Interviewer: What surface of the target does this antibody Fv cover?

Designer: The target is a DUF6894 domain-containing protein from Alphaproteobacteria. The Fv covers a helical face rich in charged side chains, along with neighboring strands and loops that mix hydrophobic and acidic residues. All structures and binding effects here are computed rather than measured, so they may be mistaken.

Interviewer: The target sequence is: MPRYYFDIKDGQDFPDAEGSEWPDLNAARVEAVRYAAEVLKEMPERFWHCEAWLMSVFDQHRQPLFTLKFVAETAPLPKAA

The starting Fv is: VH: QVQLQESGPGLVKPSETLSLTCTVSGFSNSYYGDHWVRQAPGKGLEWLGVIFDDSSTKYNTPFTSRLTISVDTSKNQFSLKLSSVTAADTAVYYCARRSSPNSHHWGQGTLVTVSS VL: EIVLTQSPDFQSVTPKEKVTITCRASQSVGIDLHWYQQKPDQSPKLLIKHASTLLSGIPSRFSGSGSGTDFTLTINSLEAEDAATYYCQQSDTFPYTFGQGTKLEIK

In silico complex, binder last:
């Protein structure tokens, strides 16, 4: 099975040095979503440490495949009268 | 490869503090958590707690008043202190690190006996 | 805390038979239920994560199923090396908890 790497950036880089094997790209996409949800559920405060929380997924040659980007947008303040 | 090794005294007197260190070798990060788990002789696994790379912790409910988990990133180590021990704290203690989504590494375990 | 109850506590089995171990959670854990194997004098080894995902290097005779509160570990065609204690563990909610364990012995 192909090996994929799931790196996290939350203001700092946390590379996935070991990776894991999945049958195909679709399986890796599903795993990325599940994994991001698991991490954000366990450590919701870390989401607020940076402008964007990123999970970047790479193939066995460390070529980029896709990135999941989680952001919060603050509502604009009302204009002063 | 990532390897974990527990170290510390194998014998602790009642009412004293049990202190263990887990040393991690090989390249990995602790973003996903560094855990302590124990197993009393002949019994099942009991999760004690986790520490993350930002030093935040979660402890199992019975241990919140007695347990401290800490991390020393400069030495790639994390530690457990369990105060006011009794014979009920006799167990094999395991350290574990989740280094990636599918990579979980466990130490070999160290027996700590609480006895007079 | 979430209590995980395994069944059976113990089973003596003949090689090549199918073995089924169940784990029931006191409240839903979604698919955040994992299976470990522990042989005597060894640390636990993760076999299956997220109810059904088999880890690399684990023999294909192992499989998992379930979601919510009811989960099953299956060993198709048991081999002698599978004699061990098996634990389920949930990671849905802190504190993490383990089932009480199921010990398999070979006849």
């Amino acid at each position: 099975m192909p090996r994929y790497y799931f790196d996290i950036k939350d203001g700092q880089d946390f590379p996935d040095a070991e990776g894991s094997e999945w049958p195909d790209l679709n399986a890796a996409r599903v795993e990325a979503v599940r994994y991001a949800a698991e991490v954000l559920k366990e450590m919701p405060e870390r989401f607020w440490h940076c402008e964007a929380w990123l999970m970047s997924v790479f193939d066995q040659h460390r070529q980029p495949l896709f990135t999941l980007k989680f952001v919060a947008e603050t509502a604009p303040l009302p204009k002063a009268a | 490869q990532v390897q974990l090794q527990e170290s510390g005294p194998g014998l602790v007197k009642p009412s004293e503090t049990l202190s263990l260190t887990c040393t991690v070798s090989g390249f990995s990060n602790s973003y996903y958590g560094d855990h302590w788990v124990r197993q009393a002789p002949g019994k099942g696994l009991e999760w004690l707690g986790v520490i993350f790379d930002d030093s935040s912790t979660k402890y199992n409910t019975p241990f919140t008043s007695r347990l401290t988990i800490s991390v020393d990133t400069s030495k790639n180590q994390f530690s457990l202190k369990l105060s006011s021990v009794t014979a009920a704290d006799t167990a094999v203690y395991y350290c574990a690190r989740r280094s990636s989504p599918n990579s979980h590494h466990w130490g070999q375990g160290t027996l700590v006996t609480v006895s007079s | 805390e979430i209590v995980l109850t395994q069944s059976p506590d113990f089973q003596s089995v003949t090689p090549k038979e199918k073995v089924t171990i169940t784990c029931r959670a006191s409240q839903s854990v979604g698919i955040d239920l994992h299976w470990y194997q522990q042989k005597p004098d060894q640390s636990p080894k993760l076999l299956i994560k997220h109810a059904s995902t088999l880890l690399s290097g684990i023999p294909s005779r192992f499989s998992g199923s379930g979601s919510g509160t009811d989960f099953t570990l299956t060993i198709n065609s048991l081999e002698a090396e599978d004699a061990a204690t098996y634990y389920c563990q949930q990671s849905d909610t802190f504190p993490y908890t383990f089932g009480q364990g199921t010990k398999l012995e070979i006849k």

How do we refer to their residues?

Designer: H: marks the heavy chain and L: the light chain, while target residues have no prefix. Numbering is sequential along each chain and follows no antibody scheme. Each mutant is built on and compared with the incumbent, the best design so far.

Interviewer: What does H:Y31F do in CDR-H1?

Designer: It is predicted to be strongly deleterious. H:Tyr31 nestles among Ile8, Asp10, Phe14, Val39, Met43 and Arg46, and hydrogen-bonds to Asp10 and Trp53. Phenylalanine lacks only the hydroxyl, which suggests those bonds matter, but the mutant cannot be placed reliably enough to read its contacts.

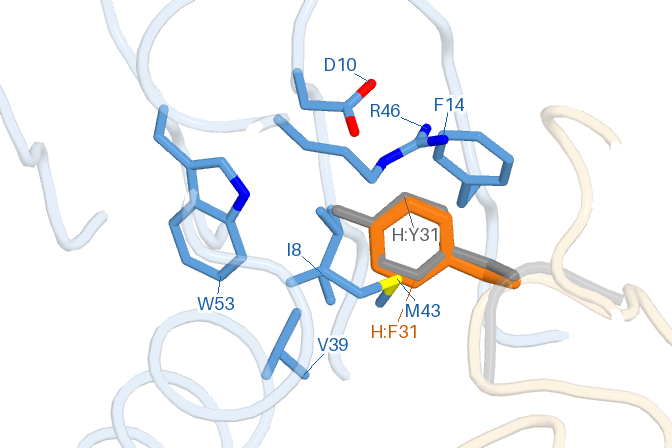
H:Y31F is shown near Asp10, Phe14 and Trp53, with the old side chain gray, the new one orange and target residues blue. Only one of the repeated predictions is pictured each time, with dashes for its possible hydrogen bonds; the discussion ignores those that don't recur across predictions.

Interviewer: And H:N102F, in CDR-H3?

Designer: The prediction is neutral, so asparagine stays. Phenylalanine gives up a hydrogen bond to Ser20 and lies against Phe6, Ser20, Trp22, Glu31 and Tyr35. The wider contact may only compensate for the lost bond.

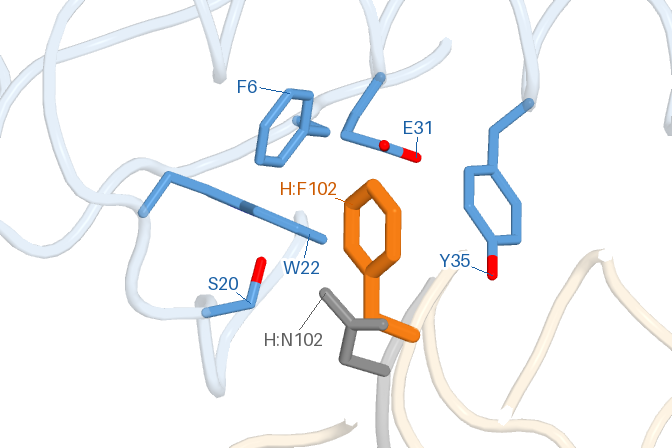
H:N102F appears with Phe6, Ser20, Trp22, Glu31 and Tyr35.

Interviewer: What about H:Y32S, in CDR-H1?

Designer: It is expected to enhance affinity greatly, and this mutant becomes the incumbent. Tyrosine presses against Ile8, Tyr35 and Val39, whereas serine only grazes the helix. Meanwhile H:Val2 reaches Glu18, H:Phe52 meets Glu42, and H:Ser100 hydrogen-bonds to the Gly19 backbone. Removing the bulky ring probably lets the surrounding loops settle better.

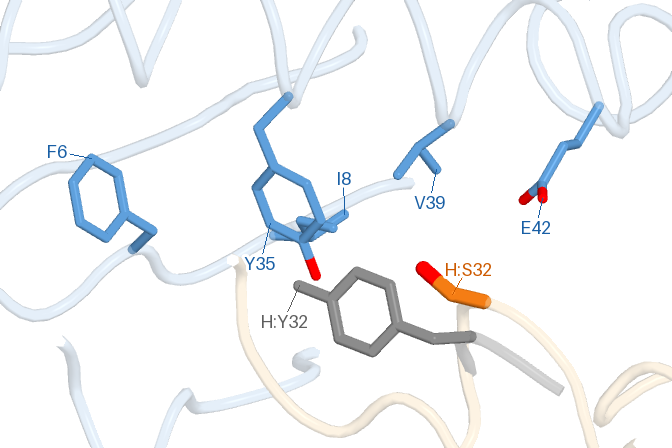
H:Y32S is drawn beside Ile8, Tyr35, Val39 and Glu42.

Interviewer: How does H:Y31K + L:I31Y fare, changing the first CDR of each chain?

Designer: The pair is expected to reduce affinity. H:Lys31 forms a salt bridge with Asp10, but loses the Trp53 bond and brings a positive charge close to Arg46. L:Ile31 brushes Arg34, while L:Tyr31 finds no lasting partner. The lysine looks the likelier cause, though the two effects cannot be separated.

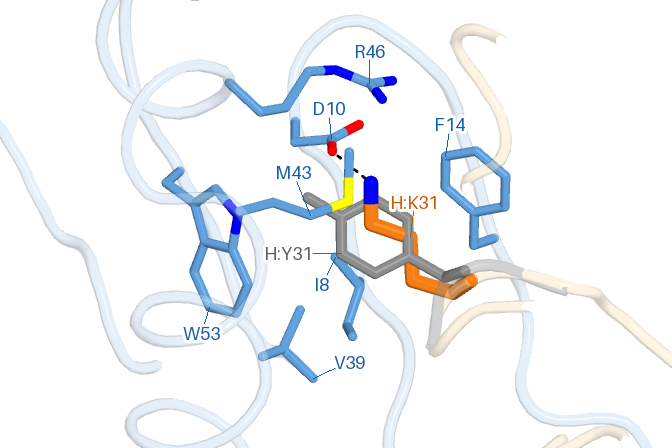
H:Y31K is shown among Asp10, Phe14, Arg46 and Trp53.

Interviewer: What happens with H:R98G, in CDR-H3?

Designer: A large drop in affinity is predicted. H:Arg98 rests on Tyr35 and forms a salt bridge with Glu38, and glycine does neither. The acidic helix seems to need that positive partner, and glycine may also loosen the loop.

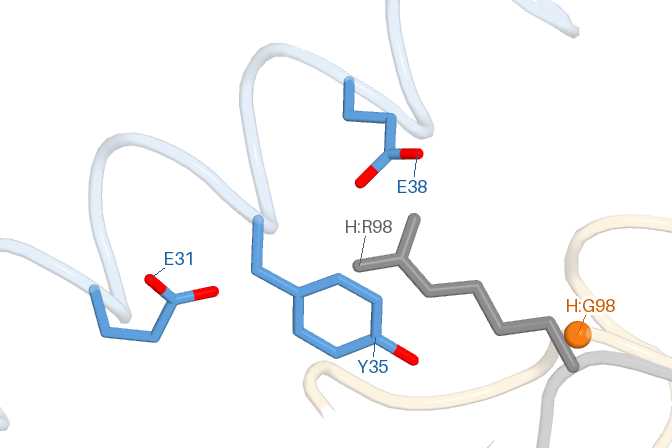
H:R98G appears with Glu31, Tyr35 and Glu38.

Interviewer: And H:G33A, in CDR-H1?

Designer: It is predicted to be beneficial and joins H:Y32S in the incumbent. Glycine has no stable contact, and alanine only skims Glu42. However, H:Arg98 gains a salt bridge to Glu42 and H:Tyr31 a hydrogen bond to Arg46, while some packing on Phe14 and Pro15 disappears. The benefit may be indirect, with the methyl group steadying the loop.

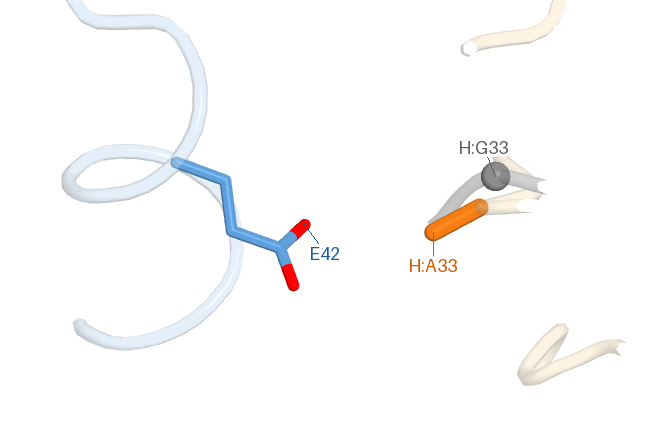
H:G33A is drawn beside Glu42.

Interviewer: What does L:F94P do in CDR-L3?

Designer: It is predicted to be neutral and is not kept. The ring's marginal contact with Glu42 vanishes with proline, while H:Lys58 picks up a bond to the Glu42 backbone. The ring appears dispensable.

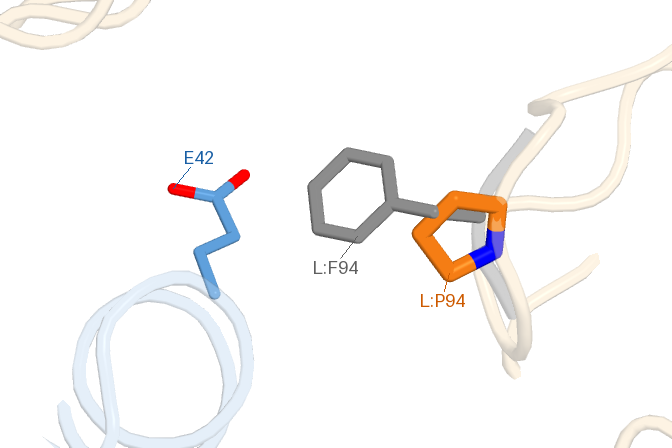
L:F94P is shown with Glu42.

Interviewer: How about H:S100R, in CDR-H3?

Designer: Predicted affinity is about unchanged, so the incumbent stands. Serine bonds to Tyr35 through its own backbone. Arginine instead bonds to the backbones of Phe6, Phe14 and Pro15 and lies along Asp16 and Tyr35. Those gains may be offset as H:Arg98 leaves Tyr35 and H:His105 loses its bond to Glu18.

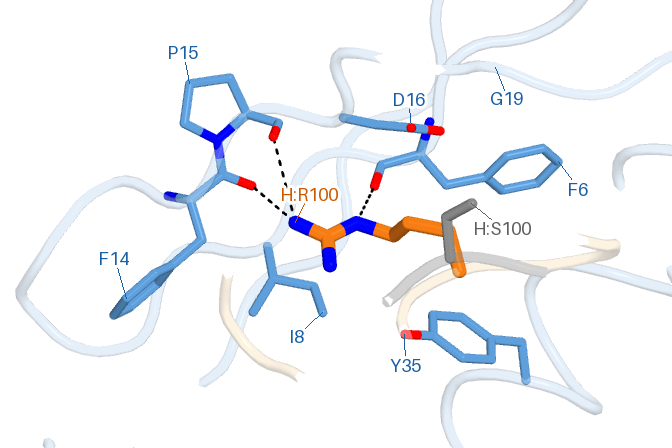
H:S100R appears among Phe6, Phe14, Pro15, Asp16 and Tyr35.

Interviewer: And H:S100F at the same position?

Designer: That mutation is predicted to be strongly deleterious. The binder shifts, with the ring against Glu38, Val39, Glu42 and Met43, and several CDR-H3 contacts with Tyr35 are lost. Since arginine is tolerated, size alone is an unlikely explanation. A rigid ring may be harder to accommodate than a flexible chain.

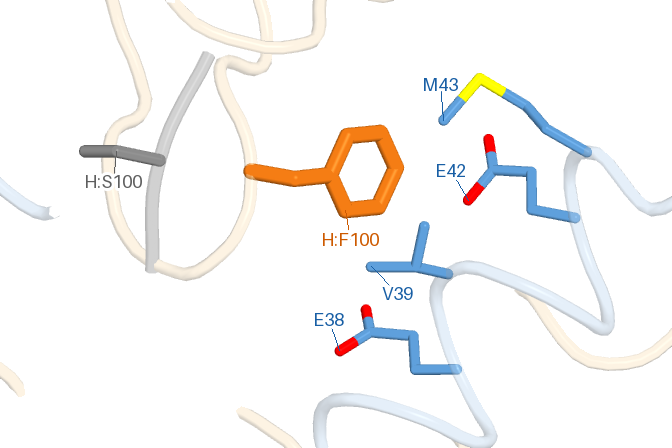
H:S100F is shown near Glu38, Val39, Glu42 and Met43, with the old binder laid onto the new pose.

Interviewer: What comes of H:D54T, in CDR-H2?

Designer: It is neutral in the prediction, and aspartate remains. Either side chain makes only glancing contact with Met43 and Arg46, so the negative charge seems to contribute little in this incumbent.

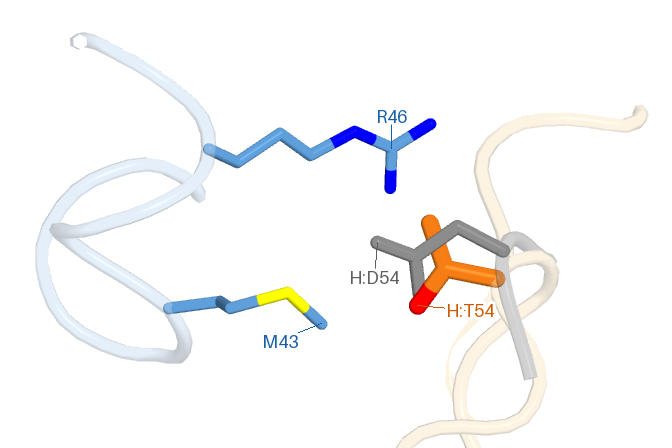
H:D54T is drawn with Met43 and Arg46.

Interviewer: What does H:R98G do now that H:Ala33 is present?

Designer: Again it is expected to reduce affinity sharply. This time glycine removes salt bridges to both Glu38 and Glu42, along with the packing on Tyr35. H:Tyr31 also loses its Trp53 bond, suggesting that the arginine helps seat the neighboring loop.

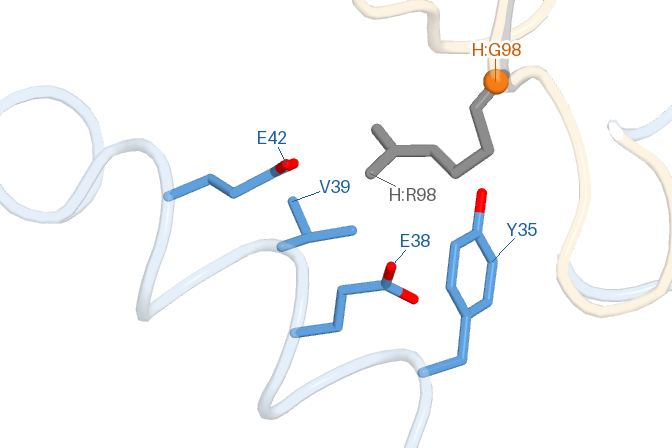
H:R98G appears beside Tyr35, Glu38, Val39 and Glu42.

Interviewer: And H:S56T, in CDR-H2?

Designer: No real change is predicted, so it is set aside. Neither residue holds a contact with the target, leaving the extra methyl group no evident role.

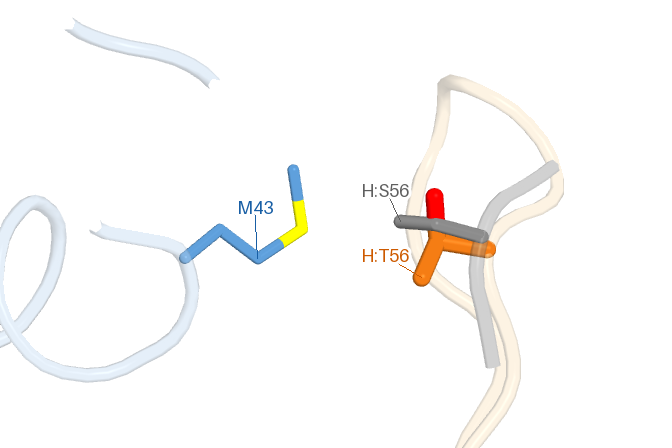
H:S56T is shown with Met43.

Interviewer: How does L:Y96F fare in CDR-L3?

Designer: It is predicted to be neutral, and tyrosine stays. Both rings just reach Glu42. This hydroxyl bonds to Glu42 in the starting design but not in the incumbent, which may explain why it can be spared.

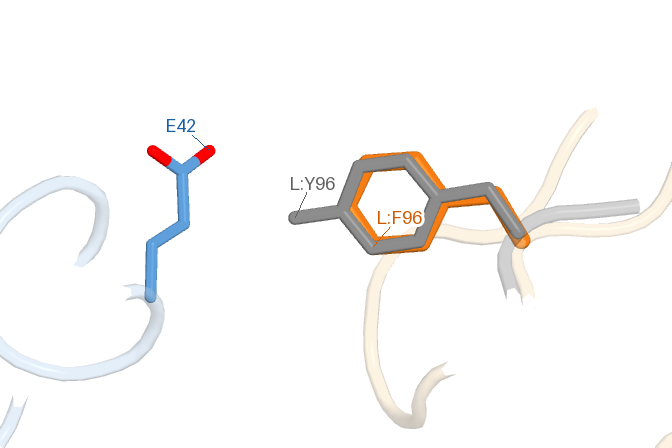
L:Y96F is drawn near Glu42.

Interviewer: What about H:S28T, in CDR-H1?

Designer: Affinity is expected to stay about level, and serine is retained. Although this loop is central to the interface, neither side chain engages the target steadily.

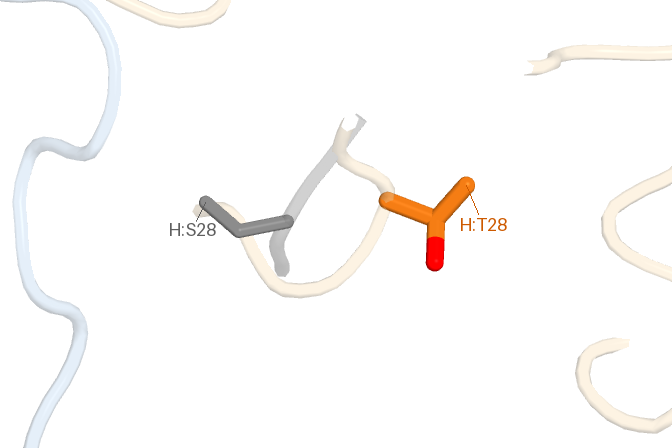
H:S28T is shown with the old binder laid onto the new pose and no target residue close enough to draw.

Interviewer: And L:D92E, in CDR-L3?

Designer: This too is predicted to be neutral and is not adopted. Both acids form a salt bridge and a backbone hydrogen bond with Lys41, whose flexible side chain presumably accommodates either length.

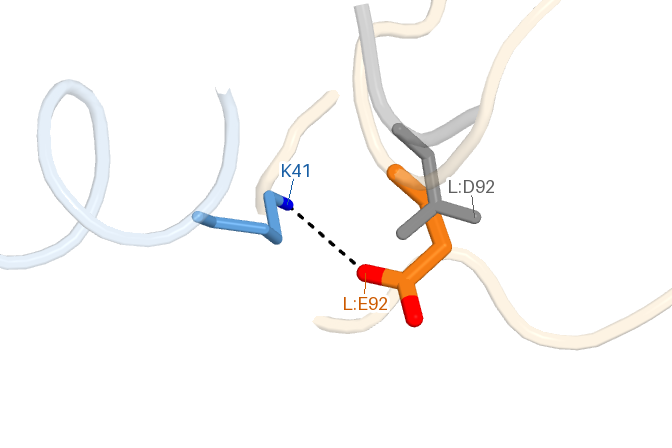
L:D92E appears beside Lys41.

Interviewer: What does H:Y31V do?

Designer: It is predicted to be deleterious. Valine still touches Ile8 and Phe14, but loses Val39 and the hydrogen bonds to Asp10, Arg46 and Trp53. A short hydrophobic group apparently does only part of tyrosine's job. The contacts do not explain why it costs less than phenylalanine does in the starting design.

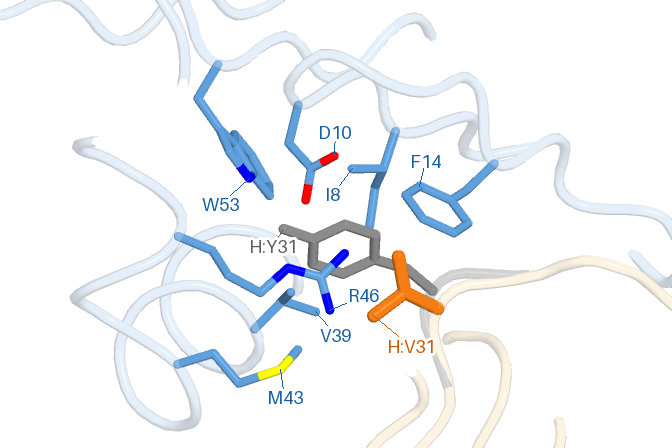
H:Y31V is drawn among Ile8, Asp10, Phe14, Val39, Arg46 and Trp53.

Interviewer: How about H:D53I + H:S100G, in CDR-H2 and CDR-H3?

Designer: Together they are expected to enhance affinity, and both enter the incumbent. H:Ile53 trades aspartate's salt bridge with Arg46 for packing against Phe14, Met43 and Arg46, while H:Tyr31 lets go of Arg46. H:Gly100 preserves the backbone bond to Tyr35, which needs no side chain. Covering the hydrophobic patch is a plausible source of the gain, but neither mutation can be credited alone.

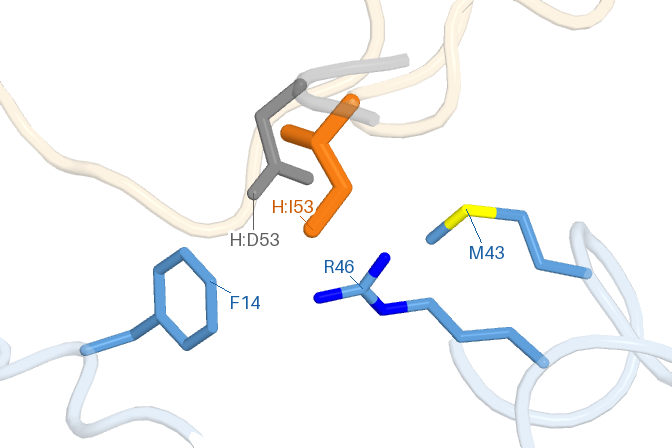
H:D53I is shown with Phe14, Met43 and Arg46.

Interviewer: And H:Y31F + H:P101A, in CDR-H1 and CDR-H3?

Designer: The combination is predicted to be strongly deleterious. H:Phe31 keeps its contacts with Ile8, Phe14, Val39 and Met43, but cannot hydrogen-bond to Asp10 or Trp53. H:Ala101 retains proline's contacts with Phe6 and Tyr35 and loses Glu31. The result fits the cost of H:Y31F alone, leaving the alanine's share unknown.

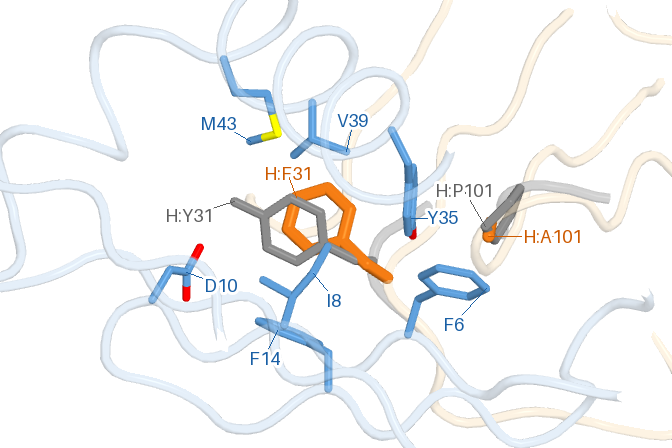
H:Y31F + H:P101A appears with Phe6, Ile8, Asp10, Phe14 and Tyr35.

Interviewer: Which design ranks highest overall?

Designer: The one carrying H:Y32S + H:G33A + H:D53I + H:S100G, which is predicted to bind far better than the start and has a confidently modelled interface. Its sequence is: VH: QVQLQESGPGLVKPSETLSLTCTVSGFSNSYSADHWVRQAPGKGLEWLGVIFIDSSTKYNTPFTSRLTISVDTSKNQFSLKLSSVTAADTAVYYCARRSGPNSHHWGQGTLVTVSS VL: EIVLTQSPDFQSVTPKEKVTITCRASQSVGIDLHWYQQKPDQSPKLLIKHASTLLSGIPSRFSGSGSGTDFTLTINSLEAEDAATYYCQQSDTFPYTFGQGTKLEIK

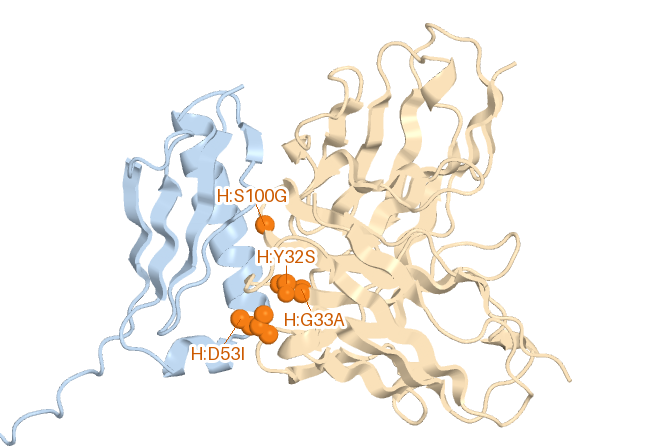
The whole final complex has the target in pale blue and the binder in pale orange, with side chains that differ from the start as orange spheres.

Interviewer: So what does this target want from a binder?

Designer: The predictions favor two anchors. One is H:Tyr31, with its ring among Ile8, Phe14, Val39 and Met43 and its hydroxyl bonded to Asp10 and Trp53. The other is H:Arg98, lying on Tyr35 and pairing with Glu38 and Glu42. Around them, the predictions favor small residues, H:Ser32 and H:Ala33, and hydrophobic H:Ile53 together with H:Gly100. Polar CDR-H3 side chains meet Glu18, and light-chain acids meet Lys41.

Conservative swaps at the edges make little predicted difference, and added contacts do not guarantee a gain. The predictions argue against losing the hydroxyl of H:Tyr31, stripping away the side chain of H:Arg98, or placing a bulky aromatic ring at H:32 or H:100.